# Reading a nanobody's interface with a Lactococcus glyoxalase

The target was a glyoxalase from Lactococcus: MSTQLYVENVALERRFFSAIGFTEIAFQEVEGSETVTFAPDNKGNALLQIWDIQFIRAVSPEVAENKPSLLFTVDDIGEWHDRVEALGGFTSELETLGDKQTFNFQTPNGCFFAFMEN

The starting binder was a 124-residue nanobody: EVQLLESGGGEVQPGGSLRLSCAASGFTISDNNMSWYRQAPGKQREWVSTIRPKGRKIYAESVKGRFTISRDNAKNTLYLQMSSLRAEDTAVYYCAKLSYYVSDSGKPTADEYWGQGTLVTVKP

Computed backbone of the complex, before any changes:
Amino acid sequence: MSTQLYVENVALERRFFSAIGFTEIAFQEVEGSETVTFAPDNKGNALLQIWDIQFIRAVSPEVAENKPSLLFTVDDIGEWHDRVEALGGFTSELETLGDKQTFNFQTPNGCFFAFMEN
Amino acid sequence: EVQLLESGGGEVQPGGSLRLSCAASGFTISDNNMSWYRQAPGKQREWVSTIRPKGRKIYAESVKGRFTISRDNAKNTLYLQMSSLRAEDTAVYYCAKLSYYVSDSGKPTADEYWGQGTLVTVKP
């Protein structure tokens, strides 16, 4: 499964997700627009593809304003929290939901997502 | 204006030690998150360690107990003391000043400064 994320600045989102530890599996140019694909867990089949929202508004306007709500499940959530927090943007404290730790963060394009421990 | 210059890399035997230095200019290191990253041949660059302005030190699990990040604020210099080195620690090590955030005007924003890197080779 591949989640499609539309943002104003693909290059910054690409560098942000690379810096926190996502695996980049593809970087492509489609009709003058750059797109990047990550595997957040390189052992799983889930993919995250990031597009320029202006391009998507031009070619597929009916979906351009869809905003995914993403929860990334990871091992070693404390290390993920440390890496995200070191980059200076919004990062919540680790909290417990049920029997699992979780935290929220904001990307440089302003998306709010979460990590949760496996 | 902002410059980061790494030094201290070299060849070392397994179990050996090295100290990396990063001389910073154009900003005050104690006011910023300062990080070490590394990139082994054929791999993506990975986070190693960060020291925060108030002094909290954080480490990747793969280096905990073996590496120590520190700084000398008078010299505006960041350090990475590496001990118990293993073959898998072979990489180019980069000093970095990174932050990614939404600006006050709502725009995607980053500070992104990297050194040129210093090579650490742990012999097989």

The site on the target included two helical stretches, one bearing Leu12, Arg15 and Phe16, the other Asp82, Glu85, Ala86 and Leu87, along with a loop around Pro108. Both chains are numbered sequentially, without an antibody scheme, and each had its own Pro108. All structures and outcomes here were computed from models of the interface, and none was measured. Each design made one change to the parent sequence, the best one up to that point.

## CDR3, CDR1 and the target's loops

The first design changed binder tyrosine 101 to valine, in CDR3, where the tyrosine only grazed target Gly89 and Pro108. Predicted affinity fell sharply, and the nanobody could not be placed reliably. Such light contacts do not explain the loss, though the ring may have supported the loop's shape.

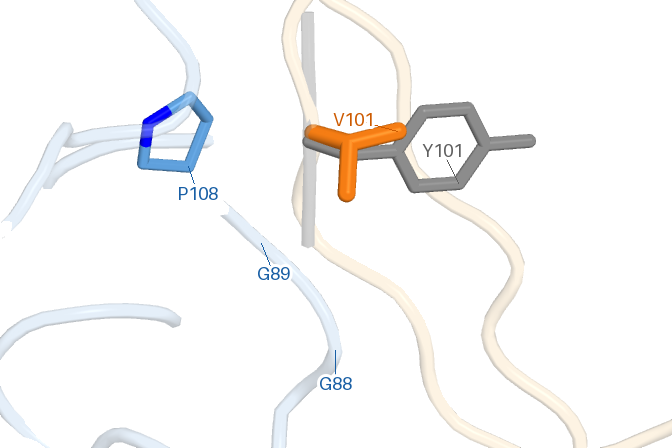
Tyrosine 101 to valine, with the old side chain in gray, the new one in orange, and target Gly88, Gly89 and Pro108 in blue. Throughout, dashed lines are the polar contacts of just the one model drawn; only those that persist from model to model count as bonds in the text.

In CDR1, changing asparagine 32 to histidine replaced a residue with no consistent target contact. The modelled interaction got stronger, and His32 joined the parent sequence. The histidine had no lasting contact either, but binder Tyr100 now reached target Leu12, suggesting an indirect effect.

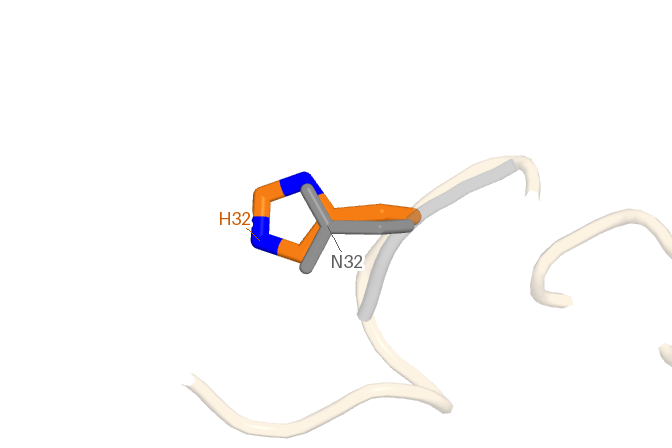
Asparagine 32 to histidine, with no target residue near enough to draw.

The binder's own Pro108, in CDR3, rested against target Asn9 and Asn109. Changing proline 108 to serine was predicted to be very damaging, and no dependable complex emerged. Proline restricts the backbone, so serine may have left the loop too flexible.

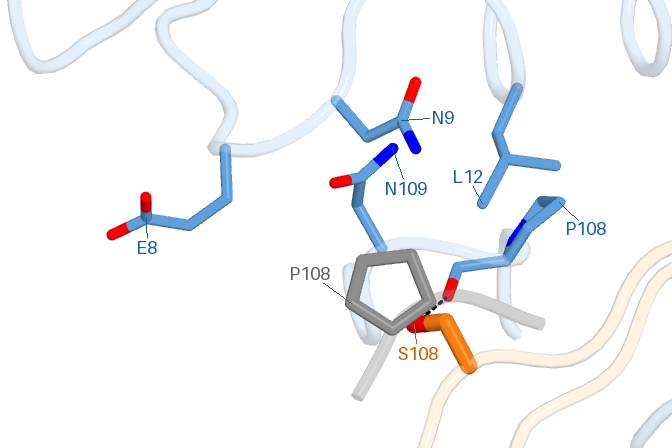
Binder proline 108 to serine, beside target Asn9, Leu12 and Asn109.

Binder Tyr100 lay against target Leu12, Arg15, Phe16, Leu87 and Pro108, with backbone hydrogen bonds to Leu87 and Gly89. Changing tyrosine 100 to arginine greatly weakened the modelled interaction and left the binding position uncertain. A positive charge probably suited neither this largely hydrophobic pocket nor the target's nearby Arg15.

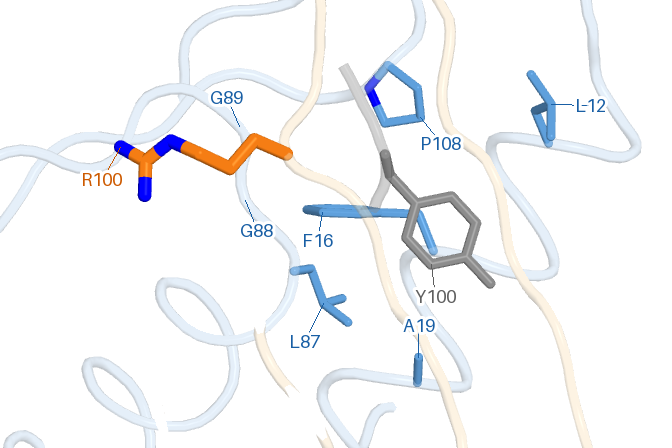
Tyrosine 100 to arginine, laid onto the parent's pose among target Leu12, Phe16, Leu87 and Pro108.

Changing binder proline 108 to tyrosine put an aromatic ring at the position touching target Asn9 and Asn109. Predicted affinity dropped steeply, with no convincing placement. A large side chain apparently could not replace proline's backbone constraint any more than a small one could.

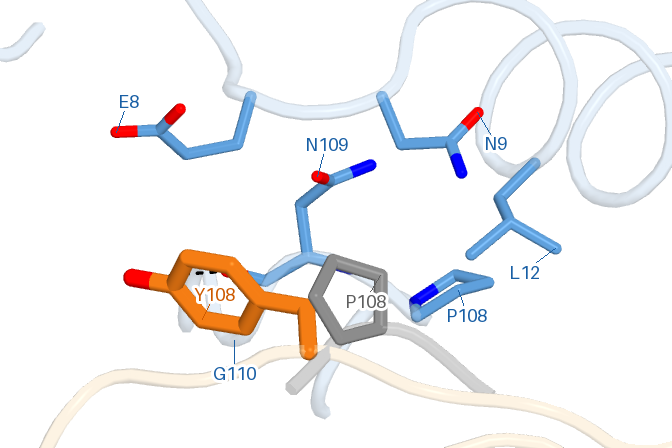
Binder proline 108 to tyrosine, near target Asn9, Asn109 and Gly110.

## Along the Asp82 helix and across to Arg15

In CDR2, binder Ile58 leaned on target Asp82. Changing isoleucine 58 to leucine was predicted to improve binding and was carried forward. Leucine kept that contact, while binder Asn33 gained a hydrogen bond to the backbone of target Glu85 and binder Arg56 lost its salt bridge to Asp82. The different branching may have let the nanobody settle more comfortably against the helix.

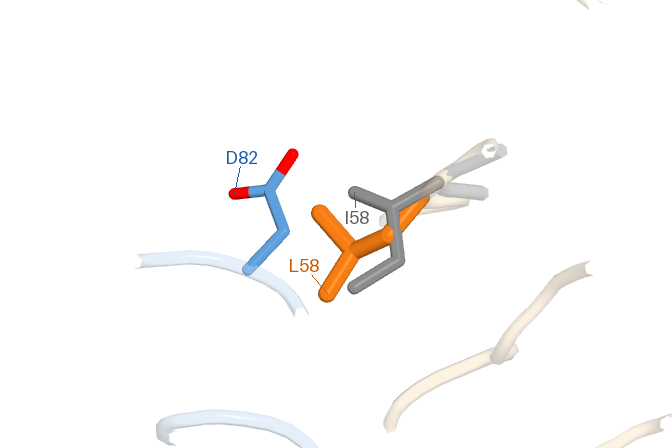
Isoleucine 58 to leucine, next to target Asp82.

Binder Asn33, in CDR1, now hydrogen-bonded to the backbone of target Glu85 and Ala86. With a change of asparagine 33 to histidine, predicted affinity fell. Histidine touched Ala86 but made neither bond, which likely accounted for the cost. In the framework, Tyr37 and Trp47 also lost contact with target Ala19 and Glu79, respectively.

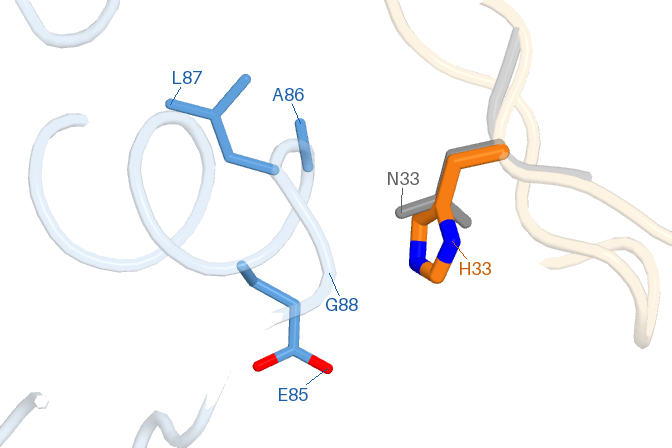
Asparagine 33 to histidine, alongside target Glu85, Ala86 and Leu87.

In CDR3, changing glutamate 112 to aspartate shortened a side chain that lay against target Arg15 and formed a salt bridge with it. The modelled interaction got much weaker, and the complex was poorly defined. Since the charge was preserved, glutamate's reach probably mattered.

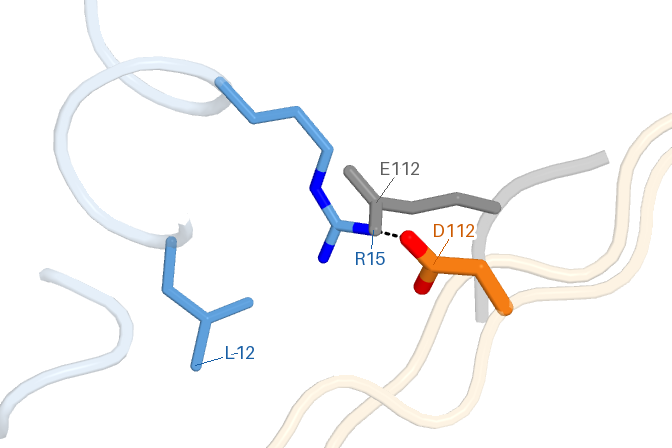
Glutamate 112 to aspartate, with target Leu12 and Arg15.

Binder Ser99 made only glancing contact with target Leu87 and Gly88. Changing serine 99 to valine was predicted to impair binding severely. Valine brushed the same residues, so the contacts offer no explanation.

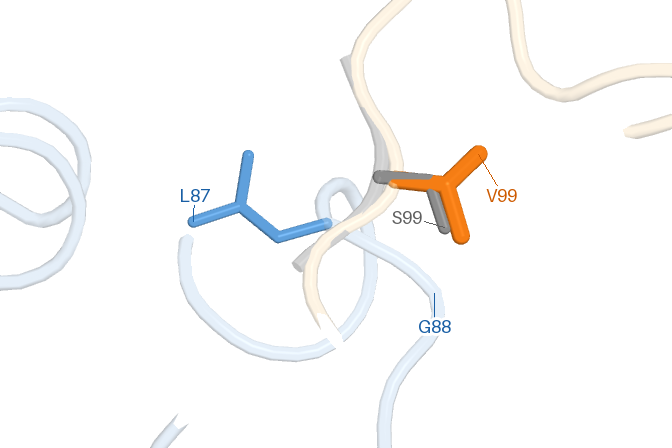
Serine 99 to valine, near target Leu87 and Gly88.

Back in CDR2, a change of leucine 58 to tyrosine enlarged the residue resting on target Asp82. Predicted affinity fell a long way, and no reliable binding arrangement appeared. The ring may have been too bulky for a spot that accommodated isoleucine and leucine.

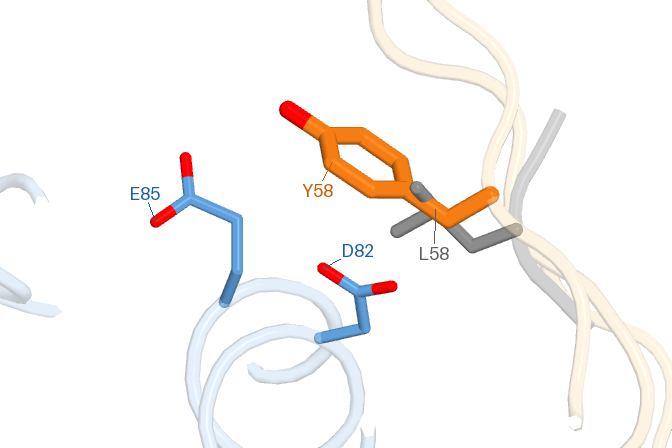
Leucine 58 to tyrosine, with target Asp82 and Glu85.

## CDR3 around the target's Leu12

Another design changed binder proline 108 to threonine, at the contact with target Asn9 and Asn109. This was predicted to be highly damaging and left the nanobody's position unresolved. Serine, tyrosine and threonine had all fared alike, pointing to a need for proline's ring.

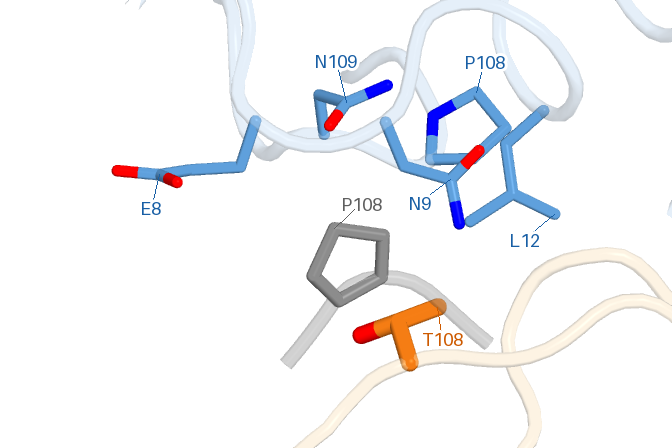
Binder proline 108 to threonine, beside target Asn9, Leu12 and Asn109.

Changing binder tyrosine 100 to valine put a small hydrophobic residue where the ring met target Leu12, Arg15, Phe16, Leu87 and Pro108. The modelled interaction became far weaker. Valine retained only the contacts with Phe16 and Pro108 and the backbone bond to Leu87. Among other shifts, binder Pro108 traded target Asn9 for Leu12, and binder Asn33 lost its bond to target Glu85. Together with the arginine design, this suggested that the pocket needed both bulk and a nonpolar surface.

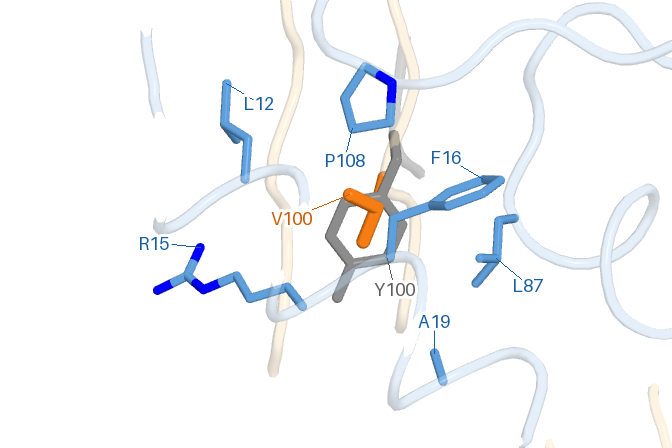
Tyrosine 100 to valine, among target Leu12, Arg15, Phe16, Leu87 and Pro108.

## CDR2 and CDR1 around the target's Glu85

Binder Arg56 by now only skimmed target Glu85. Changing arginine 56 to tyrosine was predicted to impair binding. Tyrosine found no regular partner, and binder Trp47 lost contact with target Glu79. A positive charge may have helped near this acidic helix even without a salt bridge.

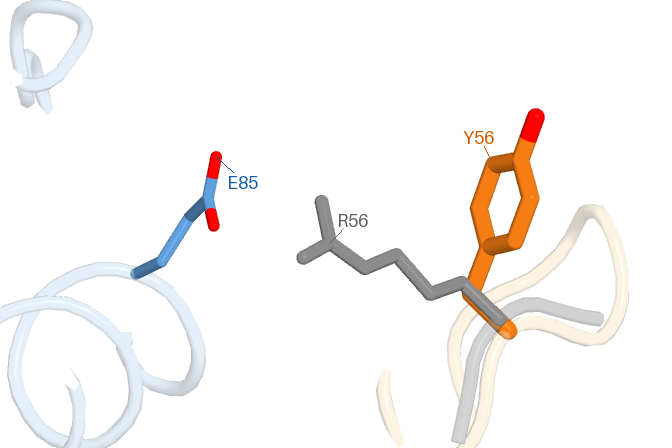
Arginine 56 to tyrosine, near target Glu85.

Binder Arg52 formed a salt bridge with target Glu85. After a change of arginine 52 to lysine, predicted affinity rose, and Lys52 entered the parent sequence. Lysine kept the bridge and also nestled against Glu85. That closer fit seemingly outweighed a lost contact between binder Tyr37 and target Ala19.

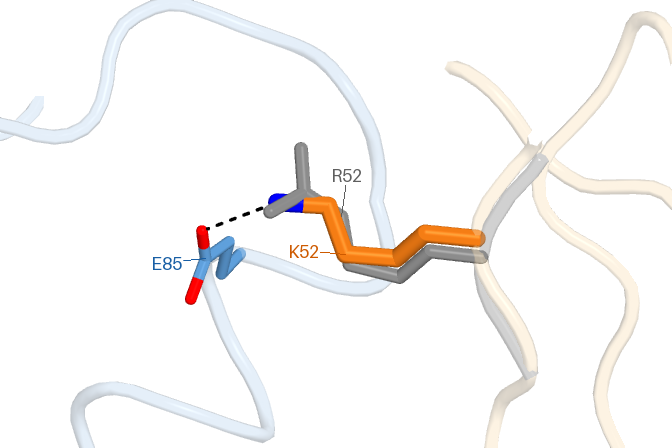
Arginine 52 to lysine, beside target Glu85.

Changing binder asparagine 33 to threonine altered the residue bonded to the backbone of target Glu85 and Ala86. The modelled interaction got weaker. Like histidine, threonine touched Ala86 without either hydrogen bond, suggesting that the geometry of asparagine's amide mattered more than polarity alone.

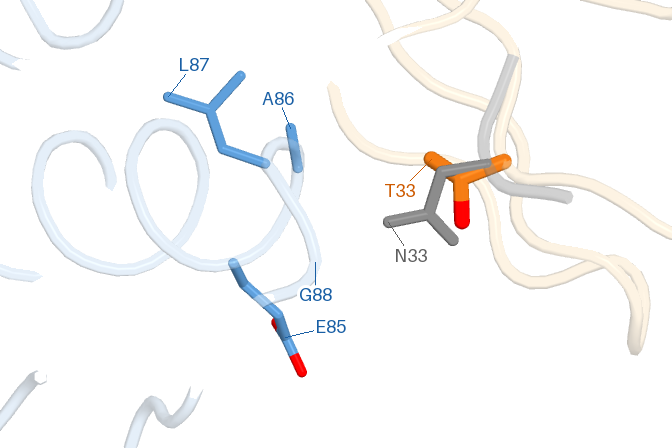
Asparagine 33 to threonine, alongside target Glu85, Ala86 and Leu87.

## CDR3 at the target's Pro108 loop and Arg15

Binder Val102 sat against target Gln106 and Pro108. Changing valine 102 to asparagine was predicted to be tolerated, with no clear gain, so the parent sequence kept valine. Asparagine hydrogen-bonded to the backbone of target Pro108 and touched Gly110, while binder Tyr100 lost contact with target Leu12. The new bond may have roughly offset the lost packing.

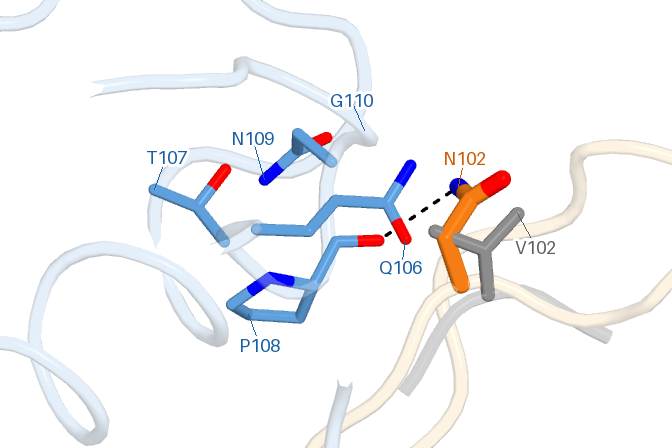
Valine 102 to asparagine, with target Gln106, Pro108 and Gly110.

Changing binder glutamate 112 to arginine reversed the charge of the residue paired with target Arg15. Predicted affinity fell drastically, and the model gave no trustworthy complex. Repulsion between the two arginines had probably replaced the salt bridge.

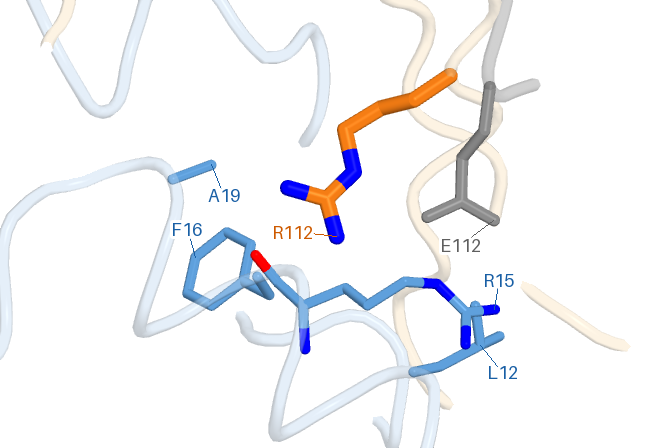
Glutamate 112 to arginine, laid onto the parent's pose near target Leu12, Arg15 and Phe16.

## The whole interface

The best design combined asparagine 32 to histidine, isoleucine 58 to leucine and arginine 52 to lysine. Its interface was modelled with confidence, and its predicted binding was far stronger than that of the starting nanobody.

Its sequence was: EVQLLESGGGEVQPGGSLRLSCAASGFTISDHNMSWYRQAPGKQREWVSTIKPKGRKLYAESVKGRFTISRDNAKNTLYLQMSSLRAEDTAVYYCAKLSYYVSDSGKPTADEYWGQGTLVTVKP

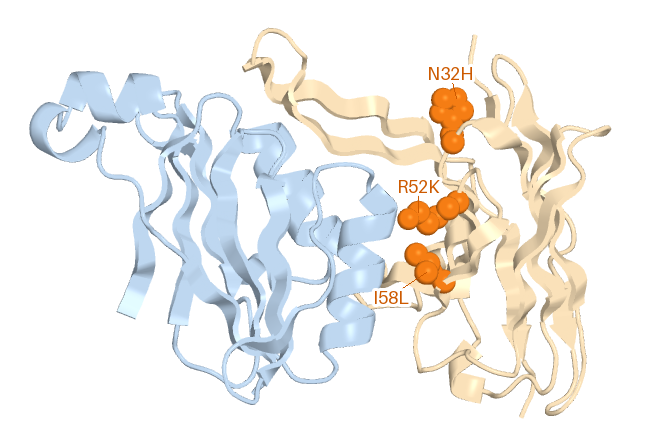
The final complex, with the target in pale blue, the binder in pale orange and the changed side chains as orange spheres.

In CDR3, the predictions favored a large aromatic residue, Tyr100, in the target's hydrophobic pocket, a full-length glutamate at 112 facing target Arg15, and proline at binder position 108. They also favored keeping Ser99 and Tyr101 despite their light contacts, whereas position 102 accepted either valine or asparagine.

Along the target's acidic helix, they favored binder Asn33 for hydrogen bonds to the backbone, lysine at 52 against target Glu85, leucine at 58 against target Asp82, and arginine at 56. Histidine was preferred at binder position 32, apparently for indirect reasons.

By these predictions, the changes to avoid in the binder were shrinking or charging position 100, shortening the acid at 112 or reversing its charge, replacing Pro108 or Asn33, and placing valine at 99 or 101 or tyrosine at 56 or 58.